# Designing a minibinder against an Fe-S oxidoreductase

Target Fe-S oxidoreductase: MNTTFYEKGLRFTCTRCSRCCRHEPGFVFLSYEDLDRLILHFRMPVSSFLDQFCRTVDLGLVKRLSLQEKDNYDCILWGEGGCIAYEARPLQCRSYPFWAPHLESIDTWRALTADCPGIDRGELHSRETIEQWLFQRRKERFIDMDKDDLSWLRGAGSDDEEGR

Starting binder: NIITRLLRLLYQFMPRKPAALADYFIRRFRDLEEIIDADDDDDDDDEIEEEVEDFLDDLDMFLGHKGFRRR

This is the structural model for those sequences.
């Protein structure tokens, strides 16, 4: 028998408070799928997007691709009125708060209320929807800069040469 | 060595996070440690690598998220 605390679903709504985008140092890590969606959204060559909006982050065990931050630690894609690419947000942002660590128990879920006002509010998300987010997170792995070659995205994105 | 590298990350960041979430990652790490420390008769290395990668993705995402900062 599978008895999870979220069997009947969980309530969540994004209140657009922007706390997850602003003010503090952090990272928005990208999968290949995230990068492809963002490149298509901004209609720019992959090399231009990488140069203007991304950074390599060395975490010791792995090197990741992340969005840049502004000087004040706001996400590079955050602006007046919110995220300028809200509909093309990376999976990390789109799937929040439905991440495996948050869904371990009611205690891990409730820990989110300290930082996100939308927890336990708004629309009910079914167990099936929540588990679809978990599944997609496993399919769209974060890029490992040491193992991966981003050149294949150039064929999917644009015919333009790299602008470096 | 992967076990030592994972321990360093956990030790570095765990004390600064909500206890319930830190306990989750401690439990995940113990589960991985048992799998990695299994007798040499266990040679399913592809599944072990996938579990380590899943753990790293989850940990990196959790540690990078701004919503757990105090400001």
């Amino acid at each position: 028998m599978n008895t999870t605390f979220y069997e009947k679903g969980l309530r969540f709504t994004c209140t657009r408070c922007s706390r997850c985008c602003r003010h503090e140092p952090g990272f928005v890590f990208l999968s290949y799928e995230d990068l492809d969606r963002l490149i298509l959204h901004f209609r720019m060559p992959v090399s231009s997007f990488l140069d203007q909006f991304c950074r390599t982050v060395d975490l010791g065990l792995v090197k990741r691709l992340s969005l840049q931050e502004k000087d004040n630690y706001d996400c590079i894609l955050w602006g007046e009125g919110g995220c300028i690419a809200y509909e093309a947000r990376p999976l990390q942002c789109r799937s929040y708060p439905f991440w495996a660590p948050h869904l371990e128990s009611i205690d891990t879920w409730r820990a989110l209320t300290a930082d996100c006002p939308g927890i336990d509010r708004g629309e009910l998300h079914s167990r099936e929807t929540i588990e679809q987010w978990l599944f997609q997170r496993r399919k769209e792995r974060f890029i490992d800069m040491d193992k991966d070659d981003l050149s294949w995205l150039r064929g999917a994105g644009s015919d333009d040469e790299e602008g470096r | 060595n992967i076990i030592t590298r994972l321990l360093r990350l956990l030790y570095q960041f765990m004390p600064r996070k909500p206890a319930a979430l830190a306990d989750y990652f401690i439990r995940r790490f113990r589960d991985l440690e048992e799998i990695i420390d299994a007798d040499d008769d266990d040679d399913d290395d592809d599944e072990i690598e996938e579990e380590v990668e899943d753990f790293l993705d989850d940990l990196d995402m959790f540690l990078g998220h701004k919503g757990f900062r105090r400001r």

All structures and outcomes here are a model's predictions, plausible but untested by experiment.

## Helix 3 and the tail loop

What do the binder swaps D60P and R71E do?

Result: This mutant is predicted to weaken binding and is set aside. Position 60 loses its salt bridge to target R64 and the binder shifts, perhaps because proline distorts helix 3. Position 71 has no lasting contact either way.

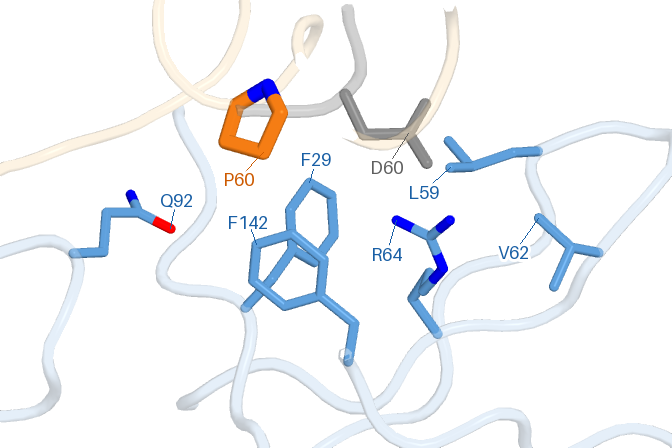
D60P near target F29, R64 and F142, with the old side chain gray, the new one orange and target residues blue. The close-ups each come from a single predicted structure, whose polar contacts are dashed; only those that persist from model to model count as bonds in the text.

How does the binder fare with D57Q and F62V?

Result: The pair is computed to be favorable and is carried forward. Q57 trades salt bridges with target R64, R137 and R141 for a hydrogen bond to the backbone of target F142. V62 settles against target W99 and P101, where phenylalanine only grazed W99. Either swap could be responsible.

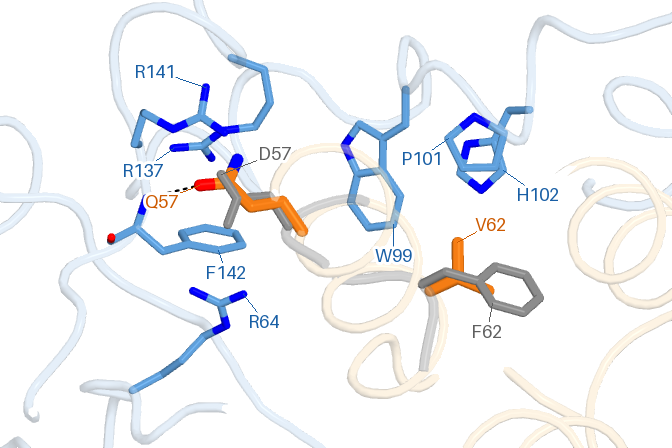
D57Q and F62V among target W99, P101, R141 and F142.

What follows from adding A20I, D23A, F55L and K66R?

Result: Binding is predicted to strengthen, making this the best design so far. R66 retains lysine's contacts, including the salt bridge to target E69, while also reaching target C75 and hydrogen-bonding to the backbone of target G26. Arginine's extra donors may suit this loop, though no swap is isolated. I20 keeps alanine's partners, and positions 23 and 55 stay off the interface.

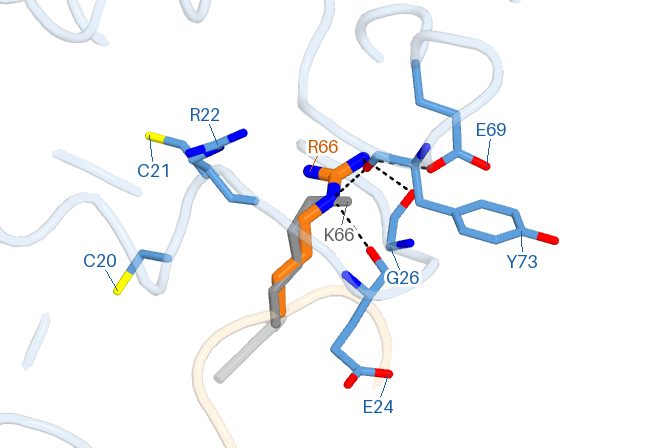
K66R beside target E24, G26, E69 and Y73.

## Helices 1 and 2 and their neighbors

Do L21F and F68L change anything?

Result: They are predicted to be harmless but no help, and are not kept. F21 extends to target T108 and A111, while L68 meets target L112 and hydrogen-bonds through its backbone to target D115. The added contacts bring no evident gain.

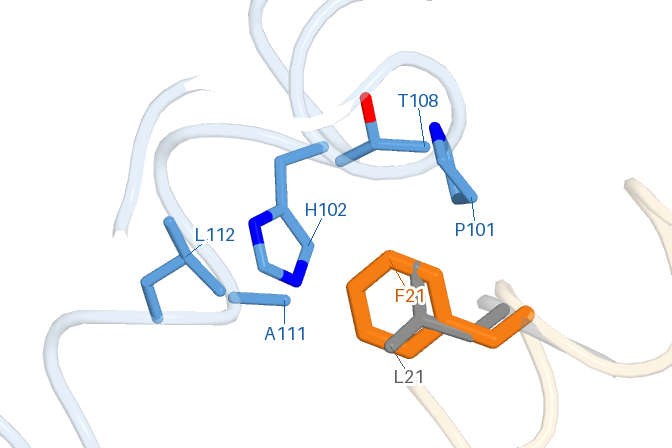
L21F near target P101, H102, T108 and A111.

What happens with L6N and R69K?

Result: This mutant is computed to be unfavorable. Polar N6 largely gives up leucine's hydrophobic contact with target L61, and K69 loses arginine's contacts with target R19 and D115. Either loss may outweigh removing a like charge from beside R19.

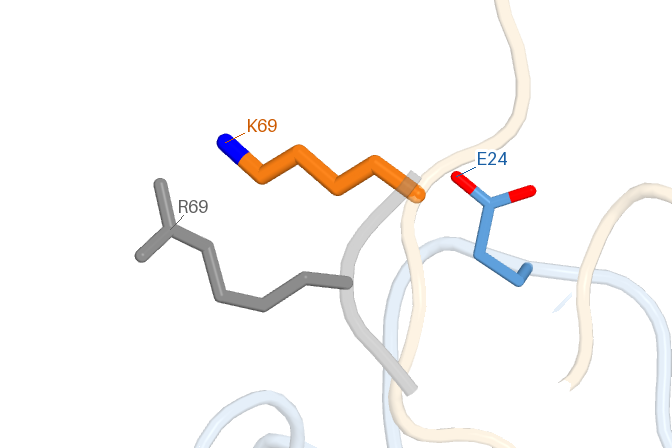
R69K near target E24, with the old binder overlaid on the new pose.

How do Q57Y and D58I compare with the best design so far?

Result: They are predicted to be very harmful, leaving no reliable placement for the binder. Previously, Q57 hydrogen-bonded to target F142 and D58 paired with target R138. Bulkier, less polar residues may suit this arginine-rich patch poorly.

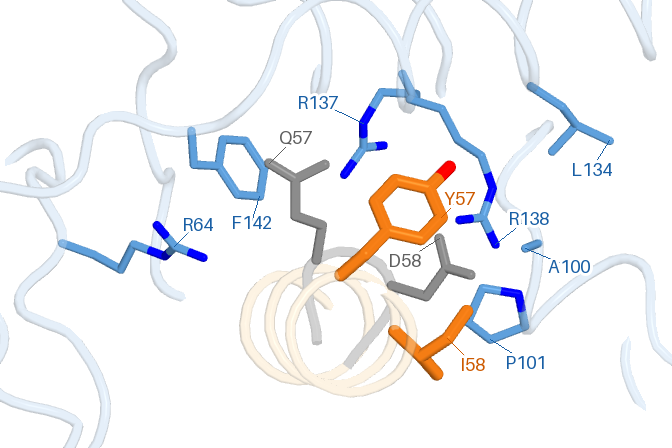
Q57Y and D58I with target P101, R137, R138 and F142.

What is the effect of L6I with F25P?

Result: The swaps are predicted to impair binding severely. Position 6 lets go of target L61, and positions 21 and 25 both leave target P101. Proline may disrupt helix 2, although L6I could contribute.

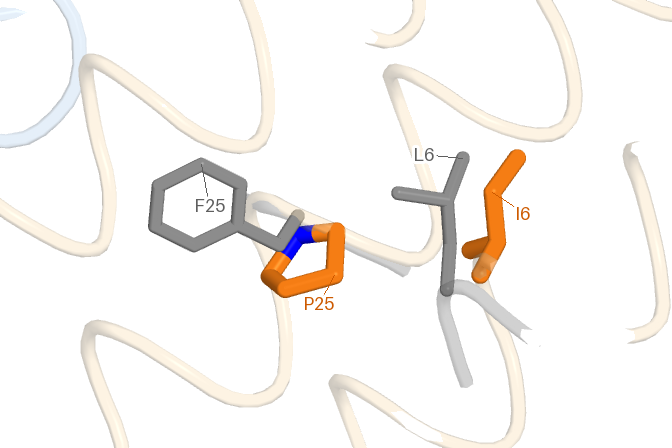
L6I and F25P, with the old binder overlaid on the new pose and no target residue near enough to draw.

Where do I2F, R16M, E50M and D54N lead?

Result: Binding is predicted to weaken. N54 hydrogen-bonds to target R141 but lacks aspartate's salt bridge to target R138. That lost charge is a plausible cause, since the other positions had only marginal contacts.

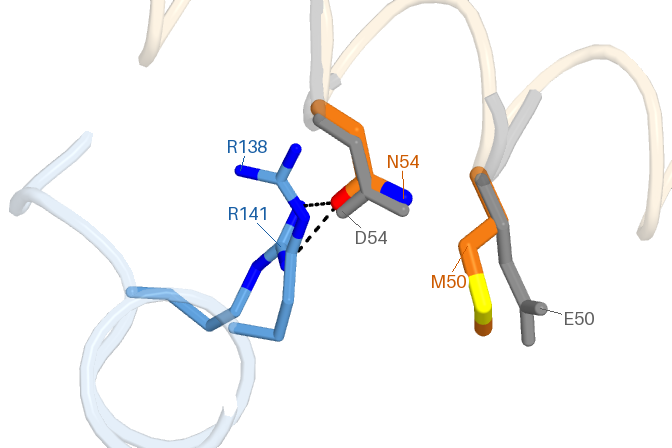
D54N and E50M beside target R138 and R141.

What about F13P, L21E, L56I and R66Y together?

Result: The combination is computed to be highly unfavorable. The binder shifts, and Y66 abandons arginine's network for a hydrogen bond to target H102, which E21 also bonds to. P13 loses target F27, and I56 loses target V62. Blame cannot be pinned on one swap.

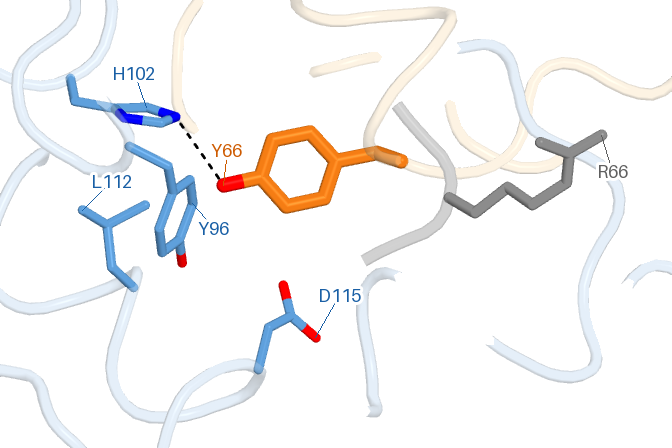
R66Y near target Y96, H102 and D115, with the old binder overlaid on the new pose.

How does the design respond to Y24M and V62R?

Result: Binding is predicted to weaken sharply, and no trustworthy complex emerges. Y24 had rested against target P101 and E104, and binder V62 against target W99 and P101. A long, charged arginine probably fits that nonpolar spot badly, but losing tyrosine may also matter.

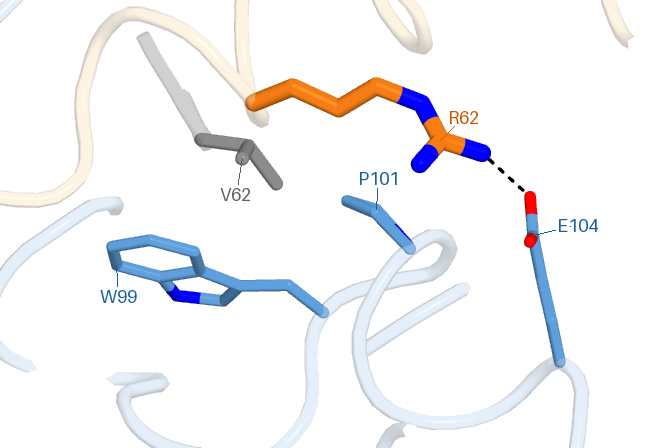
V62R with target W99, P101 and E104.

## The acidic face of helix 3

What comes of F25M, E50V, E53N and D54N?

Result: This mutant is predicted to be very harmful. Positions 53 and 54 lose their salt bridges to target R64 and R138, respectively, and M25 does not hold phenylalanine's contact with target P101. Both charge and ring shape may count.

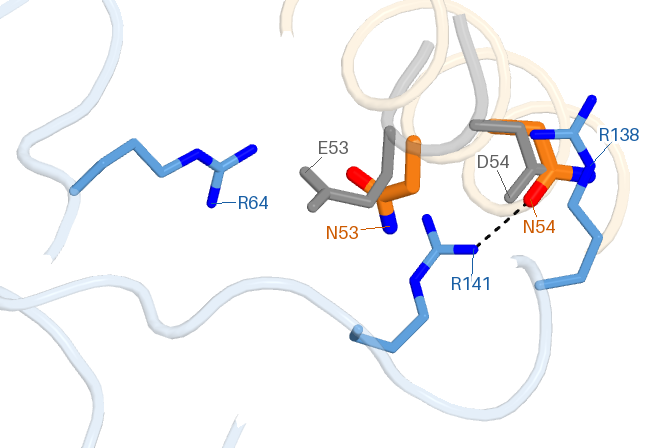
D54N and E53N near target R64, R138 and R141.

How do A19D and D60L fare?

Result: They are computed to be roughly neutral and are not adopted. Position 19 remains away from the target. L60 forfeits the salt bridge but lies against target F29, R64 and F142. This suggests that the earlier D60P mutant suffered from something besides lost charge, probably proline's backbone constraints.

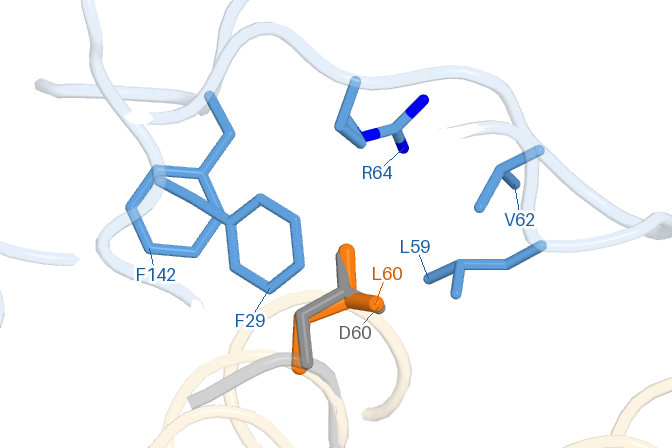
D60L among target F29, R64 and F142.

## The tail loop and the helical contacts

What do G64N and R66W do?

Result: Together they are predicted to impair binding greatly. The binder moves, and W66 lies against target D115, away from arginine's partners. N64 still hydrogen-bonds to target F27. The lost arginine network is a likely cause, though replacing glycine may add strain.

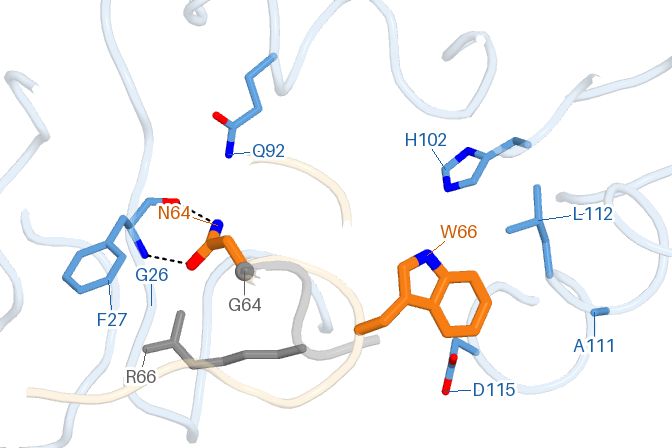
R66W and G64N near target F27 and D115, with the old binder overlaid on the new pose.

What happens when L6I, L21F, Q57E and F68L are combined?

Result: The set is computed to be unfavorable. E57 keeps glutamine's contacts and adds a salt bridge to target R141, but I6 only brushes target L61. Because L21F and F68L were neutral as a pair, suspicion falls on L6I or Q57E.

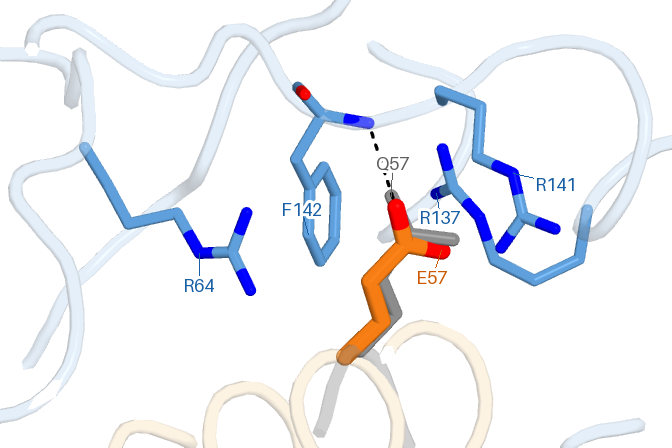
Q57E beside target R64, R137, R141 and F142.

How does a mutant carrying F25A, E50M, D54A and F68W compare?

Result: Its binding is predicted to weaken markedly. The alanines remove the contact with target P101 at position 25 and the salt bridge to target R138 at position 54. W68 merely skims target H102, L112 and D115, apparently offering little compensation.

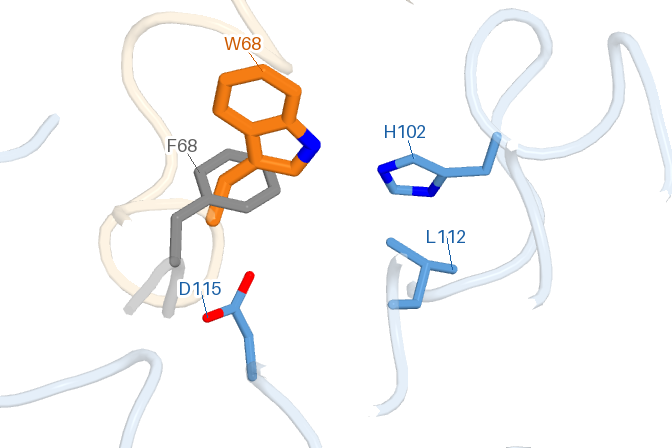
F68W near target H102, L112 and D115.

What is the effect of L63Y, R66L, F68H and R70Y?

Result: These swaps are predicted to be very harmful. Y63 gains contact with target F27 and L59, H68 moves to target P25, and Y70 loses target E24. Leucine at 66 cannot reproduce arginine's hydrogen bonds or salt bridge, which may be the main cost.

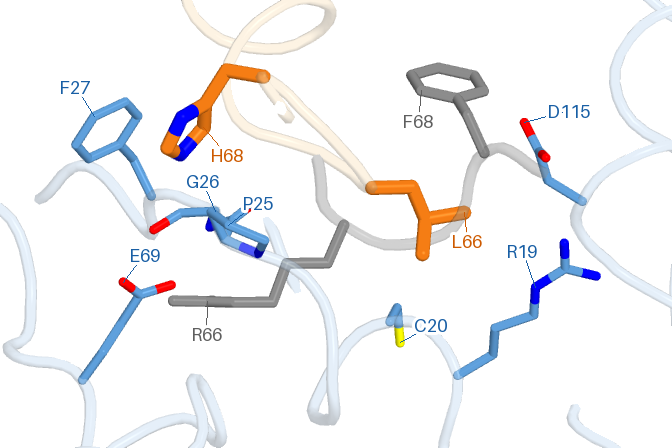
R66L and F68H among target R19, C20, P25 and D115.

## What the target wants

The best design overall carries A20I, D23A, F55L, D57Q, F62V and K66R. It is predicted to bind far better than the start, with a confidently modelled interface.

Final binder: NIITRLLRLLYQFMPRKPAILAAYFIRRFRDLEEIIDADDDDDDDDEIEEEVEDLLQDLDMVLGHRGFRRR

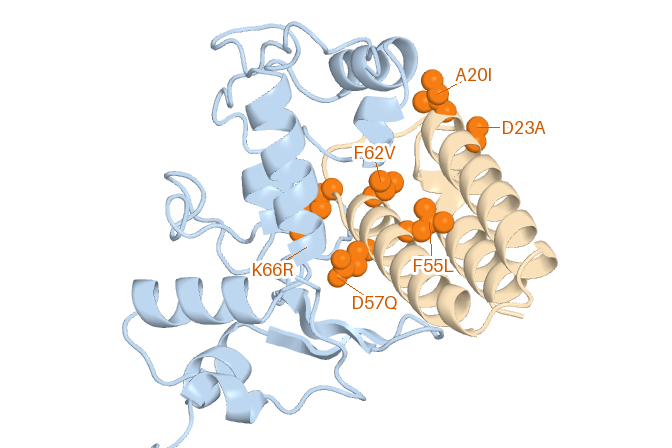
The final complex, with the target pale blue, the binder pale orange and side chains changed from the start as orange spheres.

The predictions favor a long, positive hydrogen-bond donor at binder position 66, with arginine reaching target E69 and the backbone of target E24, G26 and Y73. In helix 3, they favor Q57 and V62 together, against target F142 and W99 respectively, and acids at 53, 54 and 58 facing target R64 and R138. Position 60 appears to tolerate leucine.

They also favor hydrophobic contact from binder L6 to target L61 and from binder F25 to target P101. Binder M61 and H65 sit against target W99 but are never varied.

The predictions argue against prolines in the helices, aromatic or aliphatic replacements for R66, neutralizing D54 or D58, and probably a charge at binder position 62. Since every mutant combines swaps, these single-position preferences remain inferences.